# Nanobody mutations against a thermonuclease family protein

The target is a thermonuclease family protein from Burkholderiales, possibly a single domain of it: MSRPCRALLAGLLLAATGCARAEVLDGWVTRVSDGDTLWLAPLREDGRRGRPIKLRLVGLDAPERCQAHGEAARTALAGWVLKQRVRVDRGAQDVYGRPLVTLRLAGEDLGARLVREGHAWSARYRDDPGPYAREEAAARAARRGLFADPAAERPRDFRQRHGPCPSEASPP

The starting nanobody, numbered sequentially along its chain, is: QVQLVESGGGLVRTGGSLRLSCAASGSIDRFYWMKWYRQAPGLQREWIATIYWNDNTSYASSVEGRFTGSRENEETVYLYLNNLEPEDTAVYYCEVRILSRGTSYWGQGTQVTVSS

In silico complex, binder last:
């Protein structure tokens, strides 16, 4: 039996929202903010759409929105998922409280697709090439997207040299 | 509190095999990853393998093809060490990152000694 969230202390009620059972859910993508961040309206058990929640794809790093290739990554993801029903496997939250997720469309892991098509890097840590290393290797061999550009820069390195992208709140 | 226990180390001859185990006890929901490291005397700790939440794996080049990681369940992973060489002699550690938490937990290590 999967371990449901603490909300299941109320016994046998299998509420769809906010519990461990909701770690796998369906929903509609309502907005794509960048290549690894999107908004999703969850499908509730009563058949209604819930309030949109902001999600981050786990295991990859897409270019920053203001970084070279950032708009291409956003546009690719939006083209696949905007106004589509997708499956979400939800996990931990990042430091901003956004659930870190695996997103699937028709059974396909969209994080893997982003990396394979050259729109994001596998999320490496030191020598560990990360969970999408095979997809990244294939994209490099085929010189797709980011991997066709010798000047392409990982988001961490970009932020170190350029600071964060300008706020969406603006101009002030 | 999560506690990790590595086991399965020991003395083995060159060309031999071992299976290491990393088992978590306590309240663990679902790991984000479990990583294996090793540290030989006088050397820096070296990352060697990762098992991710989605069963994908990655390996350091020094062990790829010889070592295989796998997940038994949400609390236990294995590392199969094949074709061992004296250079594989080290203390092997596991680290877990839990999906619902922002920190990592470490085991105390298990010794692997490969004799010629």
């Amino acid at each position: 039996m999967s371990r449901p969230c603490r909300a299941l202390l109320a016994g046998l009620l299998l509420a769809a929202t906010g519990c461990a059972r909701a770690e796998v859910l369906d929903g509609w993508v309502t907005r794509v903010s960048d290549g690894d961040t999107l908004w999703l309206a969850p499908l509730r058990e009563d058949g209604r759409r819930g309030r949109p929640i902001k999600l981050r794809l786990v295991g990859l790093d897409a270019p920053e929105r203001c970084q070279a290739h950032g708009e291409a990554a956003r546009t690719a993801l939006a083209g696949w998922v905007l106004k589509q029903r997708v499956r979400v496997d939800r996990g931990a939250q990042d430091v901003y409280g956004r659930p870190l997720v695996t997103l699937r469309l028709a059974g396909e892991d969209l994080g893997a697709r982003l990396v394979r098509e050259g729109h994001a890097w596998s999320a490496r840590y030191r020598d560990d090439p990360g969970p999408y290393a095979r997809e990244e290797a294939a994209a490099r061999a085929a010189r797709r997207g980011l991997f066709a550009d010798p000047a392409a820069e990982r988001p961490r390195d970009f932020r170190q040299r350029h600071g964060p992208c300008p706020s969406e709140a603006s101009p002030p | 509190q999560v506690q990790l226990v590595e086991s399965g180390g020991g003395l083995v001859r060159t060309g031999g095999s071992l299976r290491l185990s990393c088992a978590a006890s306590g309240s663990i929901d679902r790991f984000y990853w479990m990583k294996w490291y090793r540290q030989a005397p006088g050397l820096q700790r070296e990352w060697i393998a990762t098992i991710y939440w989605n069963d994908n794996t990655s390996y350091a080049s020094s062990v790829e093809g010889r070592f295989t990681g796998s997940r038994e369940n949400e609390e236990t992973v294995y590392l199969y060490l094949n074709n061992l060489e004296p250079e594989d002699t080290a203390v092997y550690y596991c680290e877990v990152r839990i999906l619902s938490r922002g920190t990592s937990y470490w085991g105390q290590g298990t010794q692997v000694t490969v004799s010629s």

None of these binders has been made or assayed, so all structures and outcomes are computed predictions.

1. Ser58→Leu, in CDR2, is expected to make a stronger binder. The serine hydrogen-bonds to target Asp128, whereas leucine lies against target Pro129, Ala133 and Arg134. Binder Thr50 also loses its bond to Asp128, but binder Tyr52 gains one to the backbone of target Gly130. The added nonpolar contact probably outweighs the lost bonds, and this mutant becomes the parent sequence.

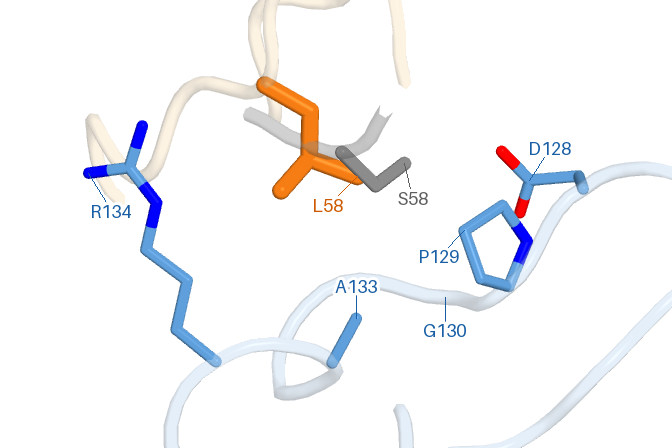
Ser58→Leu near target Asp128, Pro129, Ala133 and Arg134, with the old side chain gray, the new one orange and target residues blue. Dashes in these pictures mark polar contacts in a single prediction; only those that persist from model to model count as bonds in the text.

2. Tyr32→Pro/Leu58→Tyr scores below the parent sequence. Tyr32, in CDR1, only grazes the target, and proline makes no lasting contact. Tyr58 hydrogen-bonds to the backbone of target Pro131 and Arg134 but leaves Pro129. The binder shifts, and its Trp53 loses a hydrogen bond to target Thr102. Either a constrained CDR1 or the larger ring at 58 could be responsible.

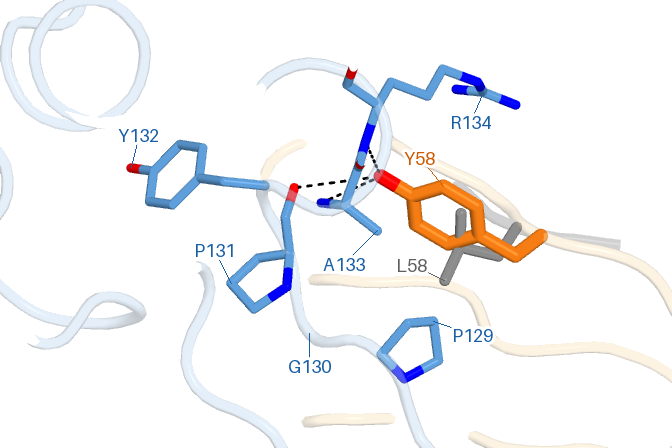
Leu58→Tyr beside the target stretch from Pro129 to Arg134.

3. With Trp53→Phe, in CDR2, the modelled interaction gets stronger. Phenylalanine gives up the indole's hydrogen bond to target Thr102, but keeps the contacts with target Val58 and Pro131 and adds Gly59. A smaller, wholly nonpolar ring seems to fit this hydrophobic patch better. The mutation joins Leu58 in the parent sequence.

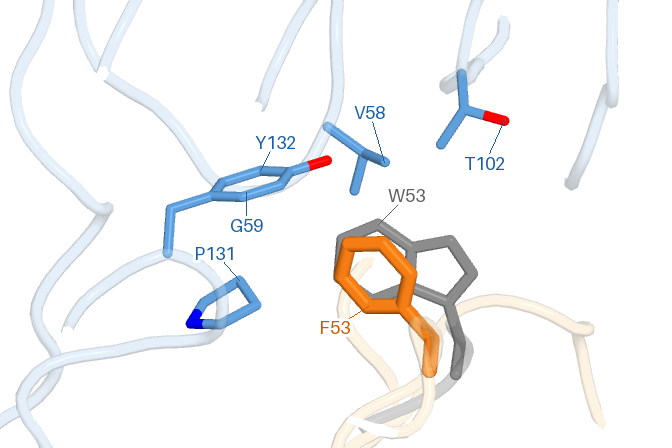
Trp53→Phe among target Val58, Gly59, Thr102 and Pro131.

4. Asn56→Asp, also in CDR2, is expected to be a much weaker binder. The asparagine amide donates a hydrogen bond to the backbone carbonyl of target Pro131. Aspartate cannot do that, and it puts a negative charge near target Glu135. The lost bond and the repulsion probably both contribute.

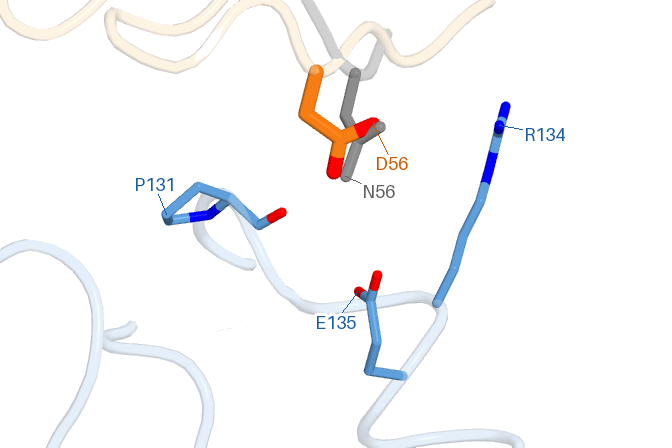
Asn56→Asp near target Pro131, Arg134 and Glu135.

5. Tyr52→Leu scores far below the parent sequence. This CDR2 tyrosine rests on target Asp128, Gly130 and Pro131, and hydrogen-bonds to both Asp128 and the Gly130 backbone. Leucine has neither the flat ring nor the hydroxyl, which may be why the mutant cannot be placed on the target with confidence.

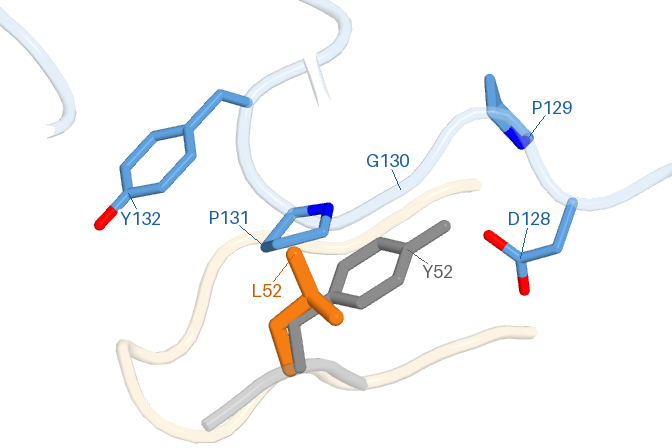
Tyr52→Leu, laid onto the parent's pose, beside target Asp128, Gly130 and Pro131.

6. Arg97→Leu, in CDR3, weakens the modelled interaction. Arginine both lies against target Tyr125 and hydrogen-bonds to it, while leucine keeps only the packing. Binder Leu99 and Gly102 pick up contacts with Tyr125, but binder Leu58 comes away from target Pro129. These exchanges do not single out a cause.

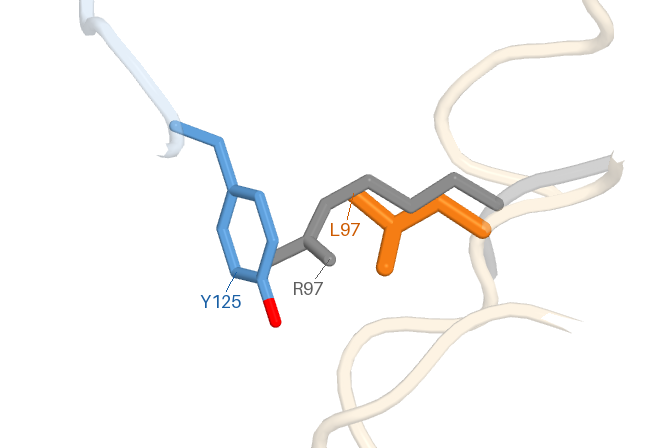
Arg97→Leu next to target Tyr125.

7. The double mutant Ile28→Phe/Tyr52→Leu is expected to bind far more weakly. Ile28, in CDR1, has no stable contact to lose, whereas Tyr52 again gives up its hold on the target's Asp128 loop, and no reliable pose emerges. Tyr52→Leu does this alone, so we learn little about Phe28.

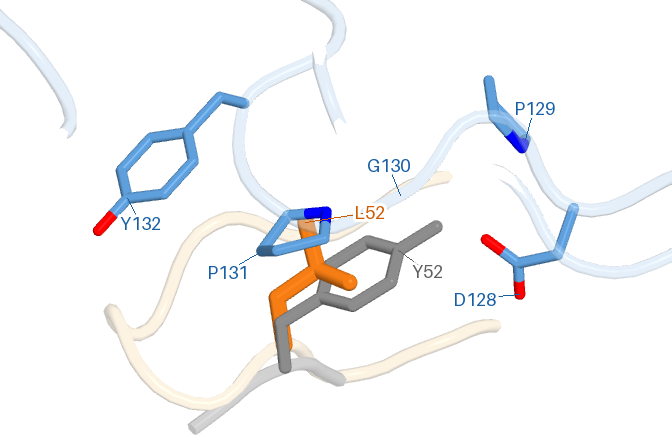
Tyr52→Leu in the double mutant, overlaid on the parent's pose at target Asp128 to Tyr132.

8. Tyr32→Leu/Arg97→Val scores above the parent sequence. Neither residue at 32 touches the target consistently, and Val97 packs against target Tyr125 without arginine's hydrogen bond. The gains are elsewhere: binder Arg30 reaches target Glu23 and bonds to the Arg90 backbone, and binder Trp33 meets target Arg124. Smaller side chains may let CDR1 settle more closely, though the credit cannot be divided, particularly as leucine at 97 did not help. Both mutations are carried forward.

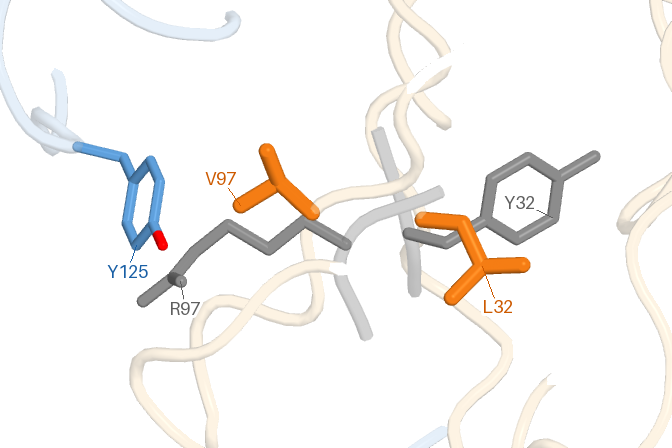
Tyr32→Leu/Arg97→Val, shown with target Tyr125.

9. With Thr57→Trp, in CDR2, the modelled interaction gets much weaker. This position hydrogen-bonds to target Arg134 through its backbone, and that bond survives. The binder moves, however, and CDR1 loses Asp29's contact with target Ala92 and Arg30's with target Glu23 and Arg90. A few new contacts form, but the bulky indole apparently favors a poorer seating overall.

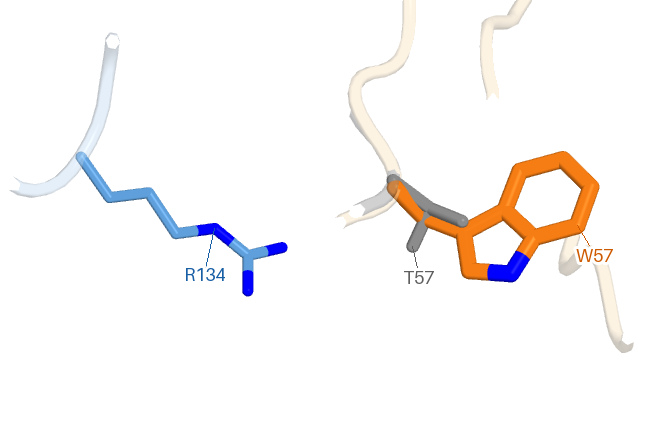
Thr57→Trp beside target Arg134.

10. Tyr52→Phe is expected to be a weaker binder. The ring still covers target Asp128, Gly130 and Pro131, but both hydrogen bonds disappear with the hydroxyl, and a new salt bridge from binder Glu95 to target Arg126 does not compensate. The drop is milder than with leucine, suggesting that the ring holds the pose and the hydroxyl adds to it.

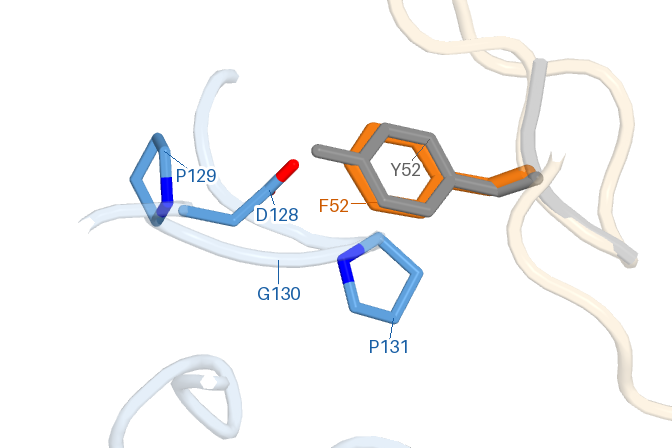
Tyr52→Phe against target Asp128, Pro129, Gly130 and Pro131.

11. The Tyr52→Ser mutant scores well below the parent sequence, by a wide margin. Serine has a hydroxyl, but is presumably too short to reach tyrosine's partners, target Asp128 and Gly130, or to cover Pro131. The prediction finds no dependable binding mode.

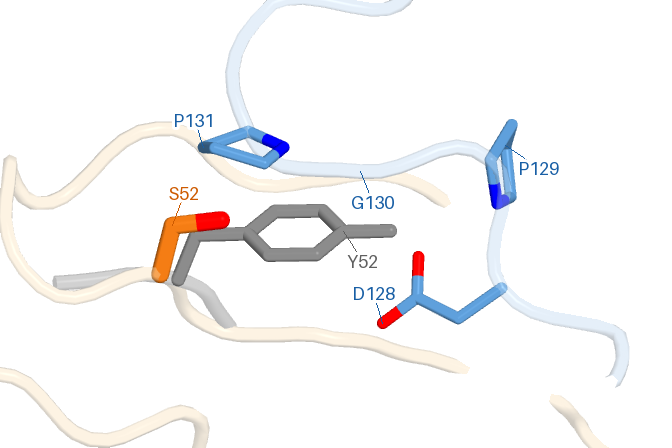
Tyr52→Ser, superimposed on the parent's pose, with target Asp128 to Pro131.

12. Phe53→Tyr makes the modelled interaction much weaker. Tyrosine gains a hydrogen bond to the backbone of target Val58 and still touches Val58 and Pro131, but loses Gly59 and Thr102. Binder Phe31 also parts from target Asp89. The hydroxyl probably pushes the ring out of a snug site. As with tryptophan, a hydrogen bond here does not bring a better fit.

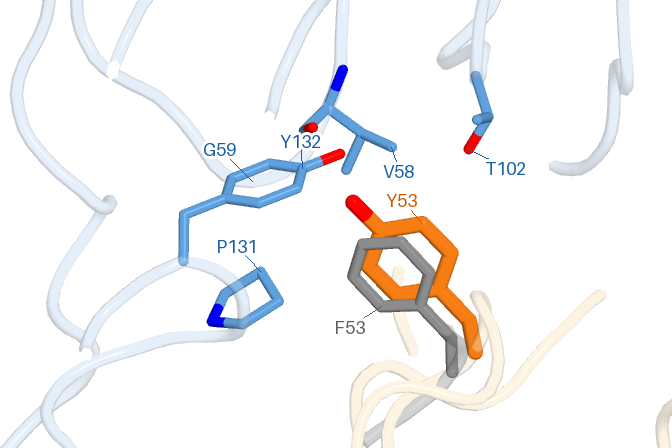
Phe53→Tyr among target Val58, Gly59, Thr102 and Pro131.

13. Gly102→Phe/Ser104→Ala, both in CDR3, is expected to be a far weaker binder. Phe102 packs against target Tyr125, which the glycine only brushes, while Ala104 loses serine's contact with the same ring. In CDR1, Arg30 lets go of target Glu23 and Arg90, and Phe31 of target Val58. Reshaping CDR3 may disturb the neighboring loop, but the two mutations cannot be separated.

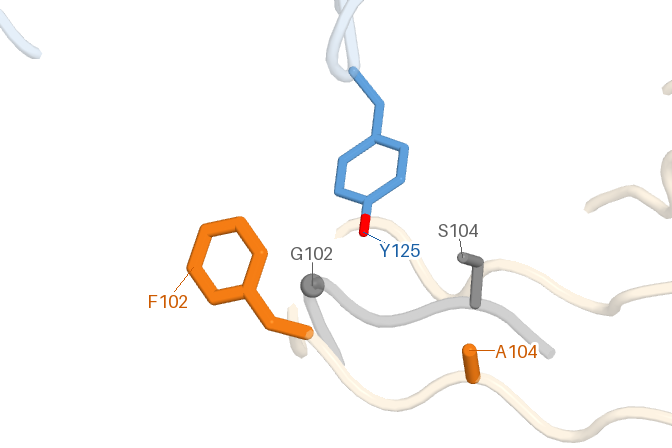
Gly102→Phe/Ser104→Ala around target Tyr125.

14. Leu99→Arg, in CDR3, scores below the parent sequence. Leucine sits on target Tyr125. Arginine instead forms a salt bridge with target Asp89 and hydrogen-bonds to target Thr102 and, backbone to backbone, Ala92. The binder shifts, with its Phe31 losing target Val58 and Asp89 and its Asp29 losing Ala92. The new bonds seem to come at the expense of CDR1, which already uses this surface.

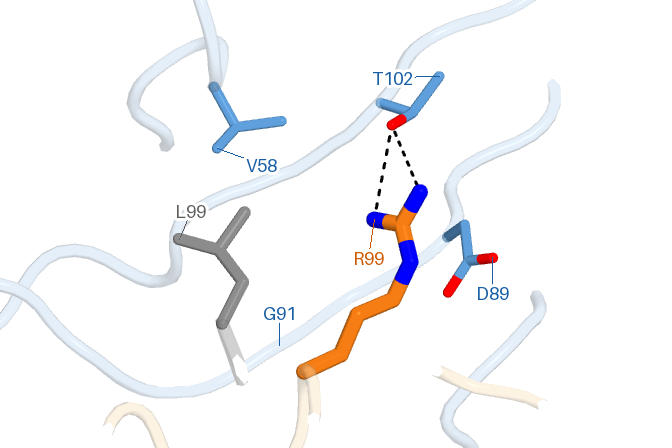
Leu99→Arg near target Val58, Asp89, Gly91 and Thr102, with the old binder laid onto the new pose.

15. With Tyr52→Glu, the modelled interaction gets far weaker. The ring that covers target Gly130 and Pro131 is gone, and a carboxylate would face target Asp128, where tyrosine donates a hydrogen bond. The pose is too uncertain to interpret. Repulsion may contribute, but neutral leucine and serine also score very poorly.

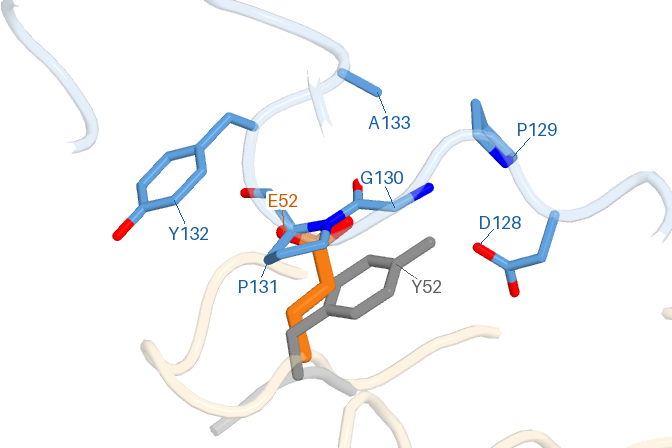
Tyr52→Glu, placed on the parent's pose, beside target Asp128 to Ala133.

16. Phe31→Trp/Tyr52→Asp is expected to bind much more weakly. Phe31, in CDR1, nestles among target Val58, Asp89 to Ala92, Val101 and Thr102, where tryptophan might be crowded. Aspartate removes the ring at 52 and would bring a like charge toward target Asp128. No convincing pose results, as with every nonaromatic residue tried at 52, so Trp31 cannot be judged separately.

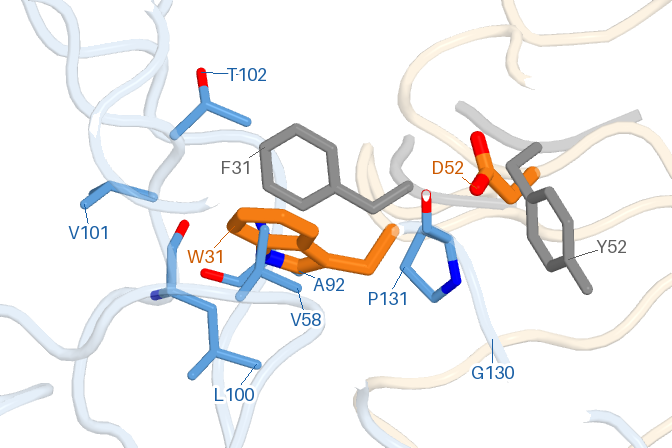
Phe31→Trp/Tyr52→Asp, laid onto the parent's pose, with target Val58, Ala92, Thr102, Gly130 and Pro131.

The best design is mutant 8, which carries Tyr32→Leu/Trp53→Phe/Ser58→Leu/Arg97→Val. It scores far above the starting nanobody, and its interface is predicted with confidence.

Its sequence is: QVQLVESGGGLVRTGGSLRLSCAASGSIDRFLWMKWYRQAPGLQREWIATIYFNDNTLYASSVEGRFTGSRENEETVYLYLNNLEPEDTAVYYCEVVILSRGTSYWGQGTQVTVSS

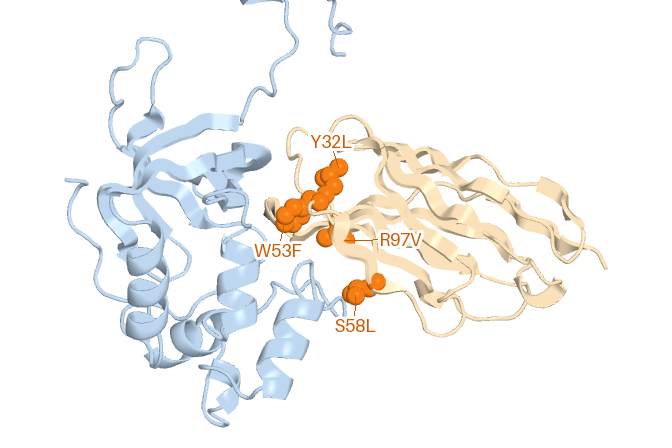
The final complex, with the target pale blue, the binder pale orange and the side chains that differ from the start as orange spheres.

The predictions favor a binder that grips the target loop from Asp128 to Pro131, mainly with CDR2. Binder position 52 wants tyrosine, for both ring and hydroxyl, supported by binder Trp33 on the same loop and by Lys35 and Thr50 at target Asp128. Position 53 does best with phenylalanine against target Val58, Gly59 and Pro131. Position 56 prefers a neutral hydrogen-bond donor, and 58 suits leucine against target Pro129.

In CDR1, Phe31 packs against the target's strands and Arg30 pairs with target Asp89. In CDR3, the favored arrangement sets modest side chains, Val97, Leu99 and Ser104, against target Tyr125, with Val97 tried only alongside Leu32. The predictions argue against a nonaromatic residue at 52, a hydroxyl on the ring at 53, negative charge at 56 and a bulky ring at 57. They also disfavor new contacts that displace CDR1, even when those include a salt bridge.